The target is a bacterial carrier domain-containing protein: MIKDIVFEAVKSVNKELKNKDLEVVSEETILFERLDSMAILDLILEIEGSIQVEYGRYIQVADDTMMDAIKTPFKTVGTLVEFIEGKV

The starting binder is a nanobody (VHH), numbered sequentially along its chain: QVKLQQSGGGLVQPGGSLRLSCAASESISNNDVVGWYRQAPGNQRELVATILRGGNILYADSVKGRFTISRDNAKNTVYLQMNNLEPGDTAVYYCNLRRMYGPRDSTSYWGQGTQVTVSS

Predicted complex (target, then binder):
């Protein structure tokens, strides 16, 4: 499921960040304000890799809104899950 | 080991242009993620531009419309064309290549850094 992929990707990226606010992940978990630009890219790549493993093909997740503080789908885990579900 | 050699920085006036280059010691493929990052004194390193797997390009909001990332896989080189430079673009610029060696197995390689200074 896309939700499980995103949850595990956030946990994986957080192994380097060690951010306590990201240790327990739910759909309400805030991402963009808690992640710097390097971490956001790491999260995108982790998700794309996991989707490729599960779906057997590469699906582009990122678009040009990713780094836009107003338009980004990375506001919360929930908004990111919905965004990705629209692409698969 | 992939080694990244950067060139092209320097001092430029506001409104000016520079082109940064980053030559890789090995072939670059469309499965590699390439990008440019920058770090000003006292700040965290931030993404400037990246070409993702499959060719999608992301830019930091602050450089969108002014900077263009490109790559030439035949020359193993990544470029950053920087136009209409502003004092806020002053930073050390780093190129990065992330190579996938397998499912969930990647390695980042960093260039040595190139100073860009925008000053009147």
């Amino acid at each position: 499921m896309i939700k499980d992929i995103v949850f595990e990707a956030v946990k994986s990226v957080n192994k380097e960040l060690k951010n306590k606010d990201l240790e327990v992940v739910s759909e309400e978990t805030i991402l963009f304000e808690r992640l710097d630009s390097m971490a956001i890219l790491d999260l995108i790549l982790e998700i794309e890799g996991s989707i490729q493993v599960e779906y057997g093909r590469y699906i582009q997740v990122a678009d040009d809104t990713m780094m836009d503080a107003i338009k980004t789908p990375f506001k919360t885990v929930g908004t990111l899950v919905e965004f990705i579900e629209g692409k698969v | 080991q992939v080694k990244l050699q950067q060139s092209g920085g320097g001092l430029v006036q506001p409104g000016g242009s520079l082109r940064l280059s980053c030559a890789a010691s090995e072939s670059i493929s469309n499965n590699d993620v390439v990008g440019w990052y920058r770090q000003a004194p006292g700040n965290q390193r931030e993404l400037v531009a990246t070409i993702l797997r499959g060719g999608n390009i992301l830019y930091a909001d602050s450089v969108k419309g002014r900077f263009t990332i490109s790559r030439d896989n035949a020359k193993n080189t990544v470029y950053l064309q920087m136009n209409n430079l502003e004092p806020g673009d002053t930073a050390v610029y780093y190129c990065n290549l992330r190579r996938m060696y397998g499912p969930r197995d990647s390695t980042s390689y960093w260039g040595q850094g190139t100073q860009v200074t925008v000053s009147s």

The site combines a helical surface of the target, from S37 to V53, with the loop that follows. At the outset, binder framework residues Y37, R45 and W110 gather around target M38, CDR1 touches target L45, CDR3 lies along the helical surface, and CDR2 faces the loop. All structures and binding effects here come from computation rather than measurement. Each round makes one replacement in the parent sequence, the best design up to that point.

In the first round, V33->F is predicted to hurt binding. This CDR1 valine rests against target L45, and with phenylalanine the complex has no reliable modelled arrangement. The ring may be too bulky for the space.

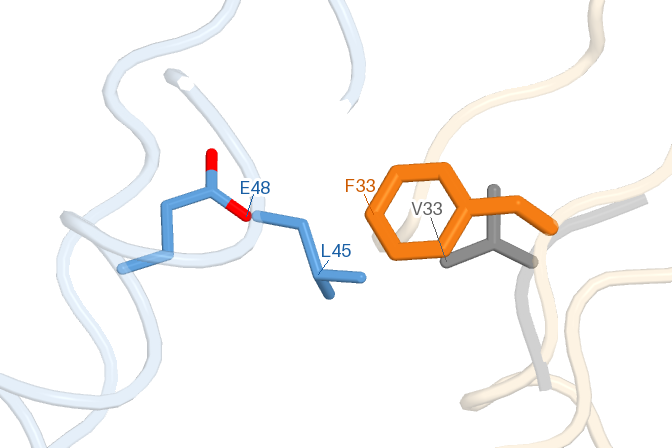
V33->F near target L45 and E48, with the old side chain gray, the new one orange and target residues blue. Here and below, any dashes link polar atoms that lie close in one sampled model; the text goes by what most predictions agree on, which may be fewer bonds.

L58->R, in CDR2, also seems to hurt binding in the model. Leucine makes nonpolar contact with target A62 and M66, whereas the arginine variant cannot be placed with confidence. A long, charged side chain probably suits this patch poorly.

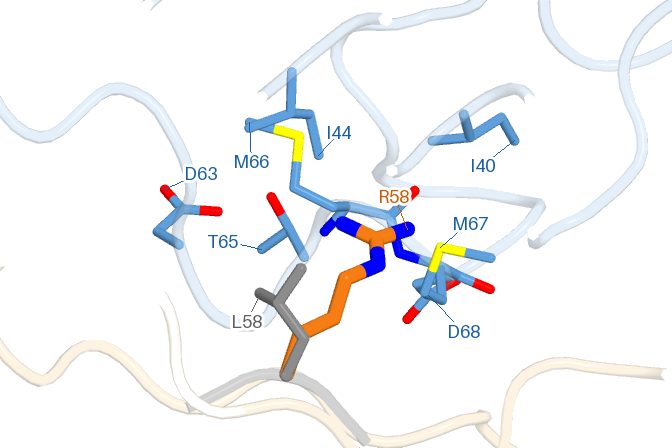
L58->R, laid onto the earlier design's pose, near target D63, M66, M67 and D68.

The N56->D variant's predicted affinity decreases. The CDR2 asparagine lies against target Q60 and hydrogen-bonds to the backbone of A62. The variant's placement is uncertain, but aspartate lacks the amide donor and would bring negative charge toward target D63.

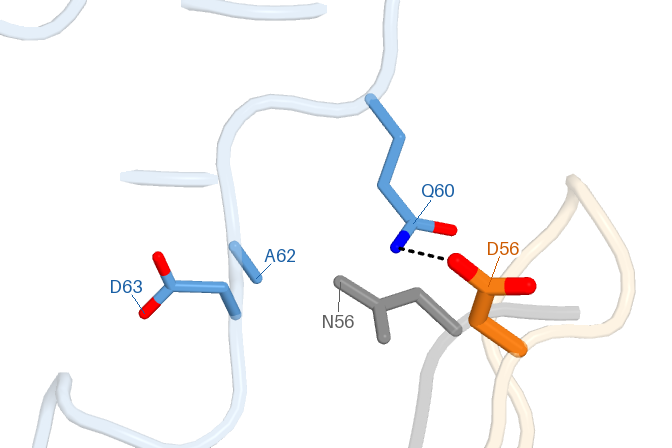
N56->D beside target Q60, A62 and D63.

The model says V33->A weakens the interface, and it offers no dependable structure. Alanine presumably falls short of target L45. Since a larger and a smaller residue both lose ground, valine's size appears to matter.

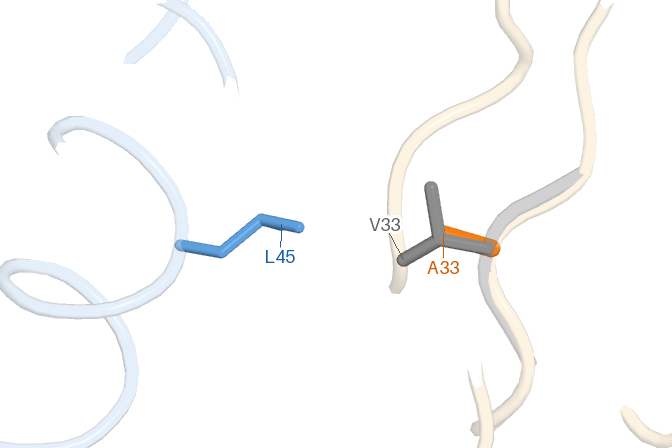
V33->A, laid onto the earlier design's pose, beside target L45.

Introduced into CDR2, G54->S is a predicted setback. Glycine only grazes target Y58 and Q60, and the serine variant has no well-defined fit. The contacts explain little, although the loop may need glycine's backbone freedom.

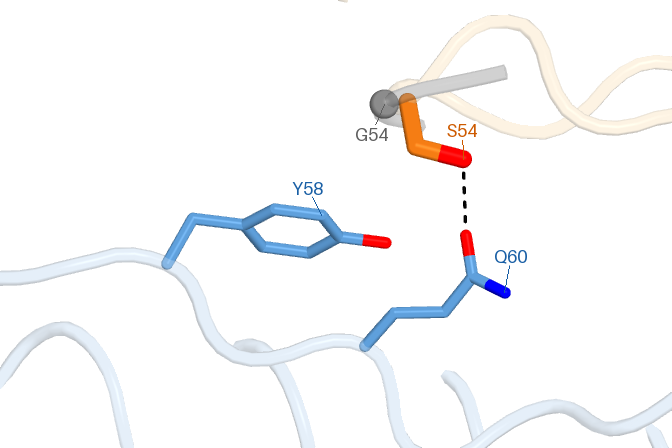
G54->S near target Y58 and Q60.

At the next position, G55->D is computed to be favorable. Glycine skims target Q60, and aspartate makes no lasting contact of its own. Binder L52, however, now meets target L41, suggesting an indirect effect on the shape of CDR2. D55 enters the parent sequence.

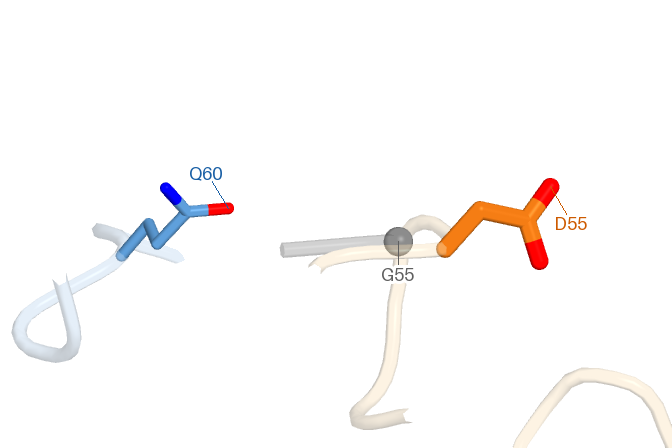
G55->D near target Q60.

The R98->A change is predicted to hurt binding severely. This CDR3 arginine forms a salt bridge with target D42 while leaning on L45. Alanine can supply neither the charge nor the reach, which may explain why no credible complex emerges.

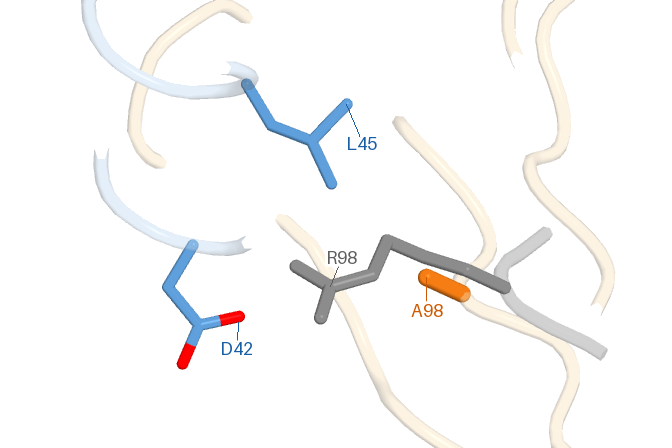
R98->A opposite target D42 and L45.

P103->D, further along CDR3, seems to hurt modelled binding. Proline nestles against target G49, Q52 and V53, while the aspartate variant's position is unresolved. The replacement probably loses both a nonpolar contact surface and a restraint on the loop.

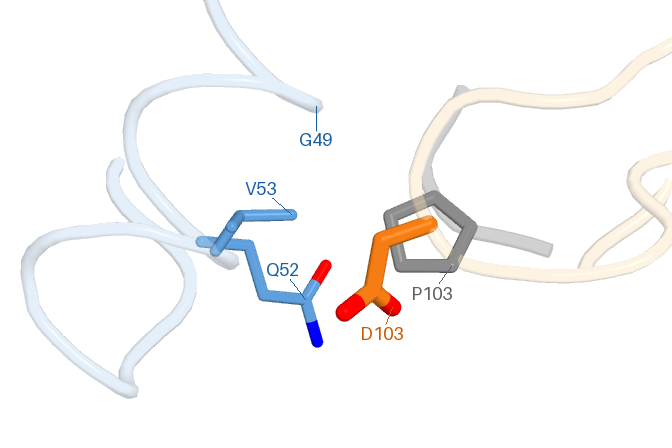
P103->D beside target G49, Q52 and V53.

The R98->Y variant's predicted affinity falls sharply, with no trustworthy structure to inspect. Tyrosine could in principle cover target L45, but it cannot reproduce the salt bridge to D42. Bulk alone appears to be no substitute for positive charge.

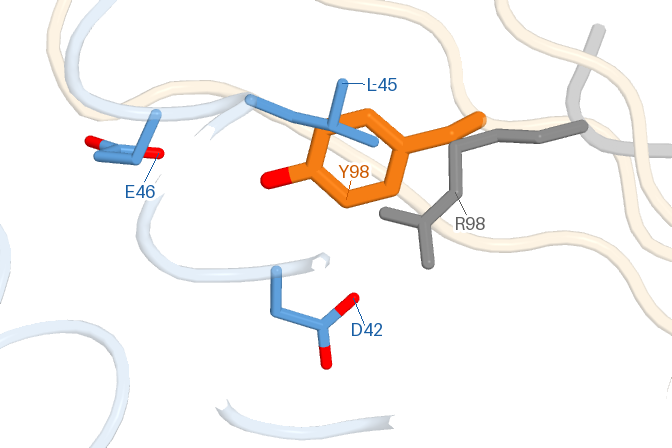
R98->Y near target D42, L45 and E46.

According to the model, L52->N weakens the interface. The CDR2 leucine has been touching target L41 since D55 arrived, and the asparagine variant finds no convincing placement. A polar amide is likely a poor partner for that hydrocarbon side chain.

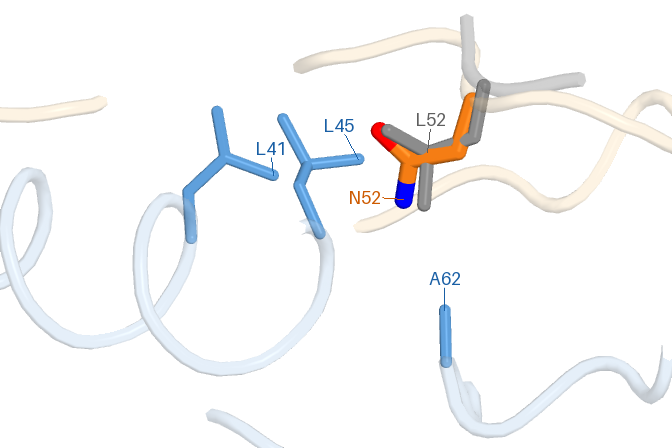
L52->N near target L41, L45 and A62.

Introduced into this parent sequence, N56->L is a large predicted improvement. Asparagine's contact with target Q60 and its hydrogen bond to A62 give way to leucine lying along A62, D63 and D64. Neighbors adjust too: binder R53 trades its hydrogen bond to target Q52 for a backbone hydrogen bond with Q60, binder L58 reaches target D64, and binder D61 is no longer close to the like charge of target D68. A snug fit along the loop appears to be worth more than the original polar contact. L56 is carried forward.

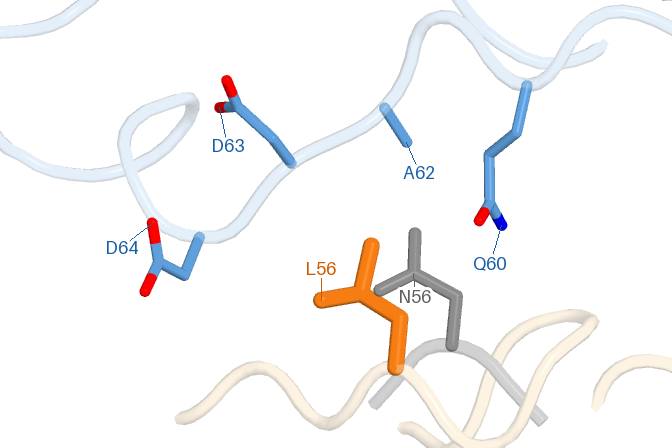
N56->L beside target Q60, A62, D63 and D64.

For L58->V, the computed effect is strongly favorable. Leucine touches target D64 and M66, whereas the shorter valine sits against M66 and M67. Binder L47 also gains contact with target M67, and binder L56 with target Q60. The smaller side chain may let the binder settle against the methionines, enough to outweigh losing the contact of binder L52 with target L41 and bringing binder D61 back near target D68. V58 joins the parent sequence.

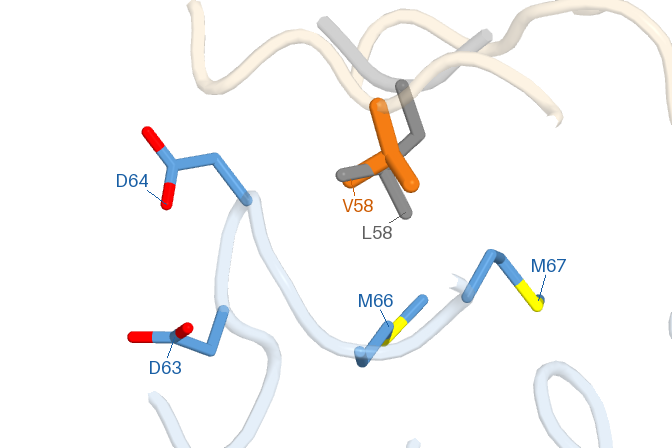
L58->V beside target D63, D64, M66 and M67.

The L56->I change is expected to hurt binding greatly. Leucine now spans target Q60, A62, D63 and D64, but isoleucine keeps only Q60, and binder D61 stops resting against target D68. Because the two side chains are isomers, shape is the likely cause: isoleucine branches closer to the backbone.

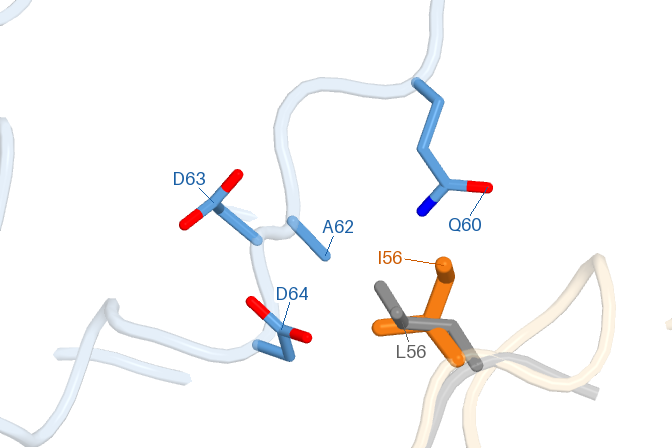
L56->I beside target Q60, A62, D63 and D64.

R104->H, in CDR3, seems neutral for predicted binding. Arginine forms a salt bridge with target E46, hydrogen-bonds to S50 and lies over G49, S50 and V53. Histidine gives up the salt bridge and V53, but stays against E46, G49 and S50 and adds a hydrogen bond to the S50 backbone, which may compensate. The parent sequence keeps arginine.

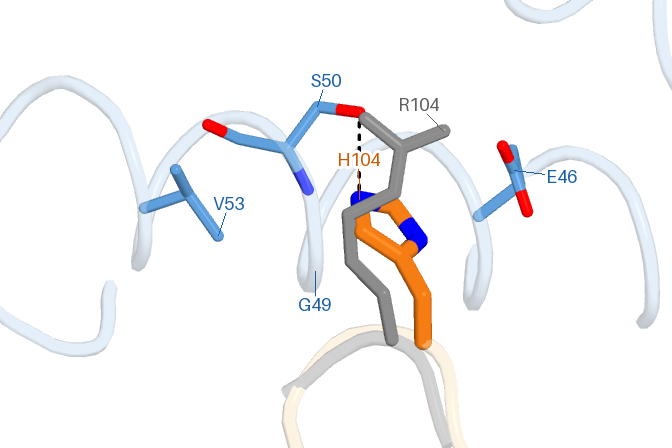
R104->H beside target E46, G49, S50 and V53.

The R98->K variant's computed affinity is roughly maintained. Lysine preserves both the salt bridge to target D42 and the contact with L45, suggesting that a positive charge on a long aliphatic stem is what counts. With no clear gain, R98 stays.

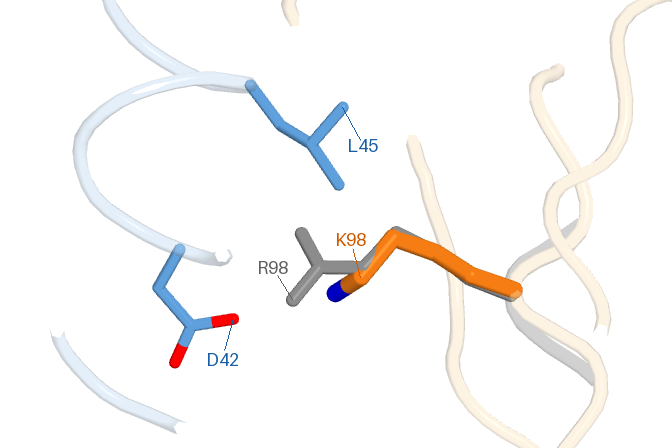
R98->K opposite target D42 and L45.

The model says L56->T weakens the interface substantially. Threonine hydrogen-bonds to target Q60 but abandons leucine's contacts with A62, D63 and D64. Like isoleucine, it branches near the backbone, and the new hydrogen bond apparently cannot repay the lost coverage.

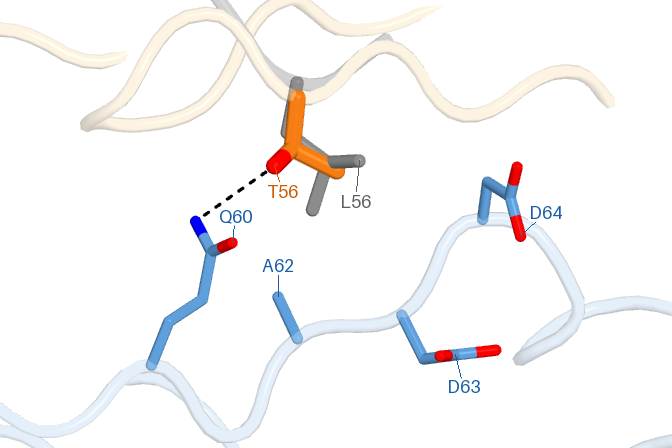
L56->T beside target Q60, A62, D63 and D64.

Introduced again, now alongside L56 and V58, R98->A is a predicted setback. This time the complex can be modelled, and alanine has no persistent contact in place of arginine's links to target D42 and L45. Binder V33 also loses target L45, while binder L52 regains target L41. The remodelled CDR2 may hold the complex together without making up for the missing interactions.

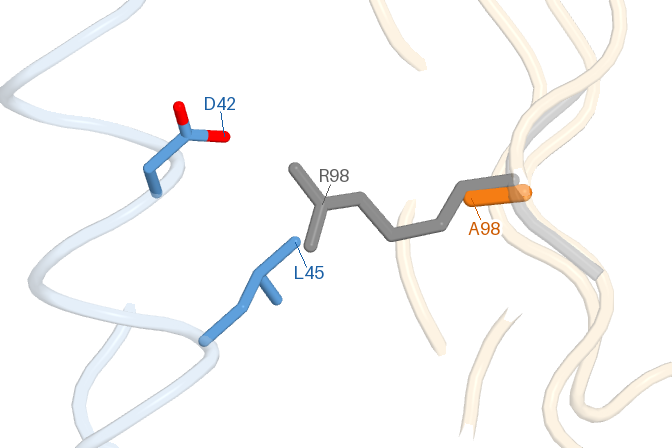
R98->A opposite target D42 and L45.

V58->R is computed to be strongly unfavorable. Valine's fit against target M66 and M67 is replaced by an uncertain arrangement, echoing the earlier arginine variant here. Despite nearby target aspartates, this position seems to need a compact nonpolar group.

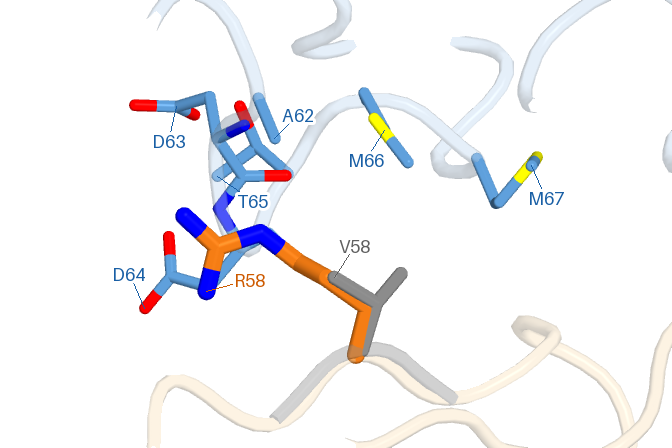
V58->R, laid onto the earlier design's pose, near target D63, D64, M66 and M67.

The I57->K change is about neutral for predicted binding. Both residues merely brush target D64, and lysine forms no salt bridge with it, so this CDR2 side chain probably points away from the interface. The parent sequence retains I57.

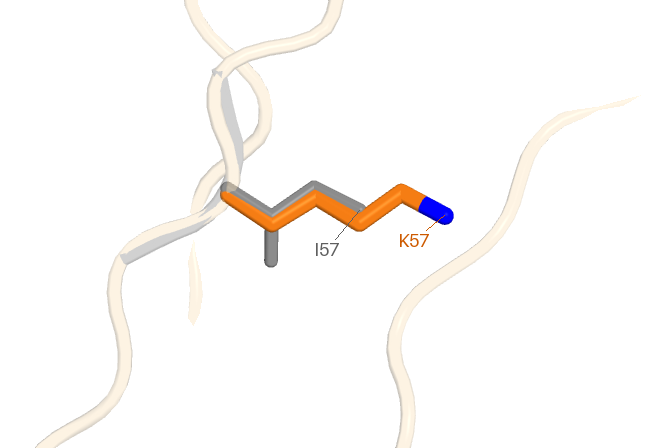
I57->K, with no target residue close enough to be drawn.

The best design overall carries G55->D/N56->L/L58->V, has a confidently modelled interface, and is predicted to bind far better than the starting nanobody: QVKLQQSGGGLVQPGGSLRLSCAASESISNNDVVGWYRQAPGNQRELVATILRGDLIVYADSVKGRFTISRDNAKNTVYLQMNNLEPGDTAVYYCNLRRMYGPRDSTSYWGQGTQVTVSS

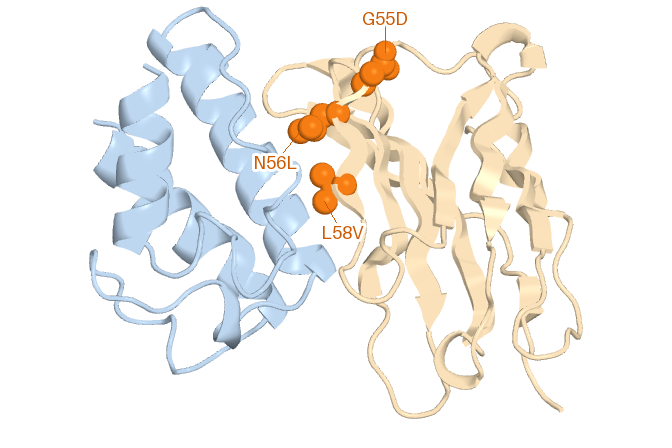
The final complex, with the target pale blue, the binder pale orange and the side chains that differ from the start as orange spheres.

Against the target's loop, the predictions favor precisely shaped nonpolar side chains: leucine at binder 56 to cover target Q60 and A62 to D64, and valine at 58 to meet M66 and M67. They disfavor polar or beta-branched residues at 56 and arginine at 58. Aspartate at 55 seems to help indirectly, and 57 tolerates lysine. Leucine at 52 and glycine at 54 fare better than asparagine and serine respectively, though each was tested only in an earlier parent sequence.

On the helical surface, the predictions favor arginine or lysine at binder 98, pairing with target D42 and touching L45, and penalize alanine or tyrosine there. Binder 33 prefers valine to phenylalanine or alanine, 103 prefers proline to aspartate, and 104 accepts arginine or histidine beside target E46 and S50. The framework contacts with target M38 are present in both the starting and final designs but remain untested. Overall, the modelled site rewards well-placed positive charge at D42 and a close nonpolar fit along the loop, even where that loop is acidic.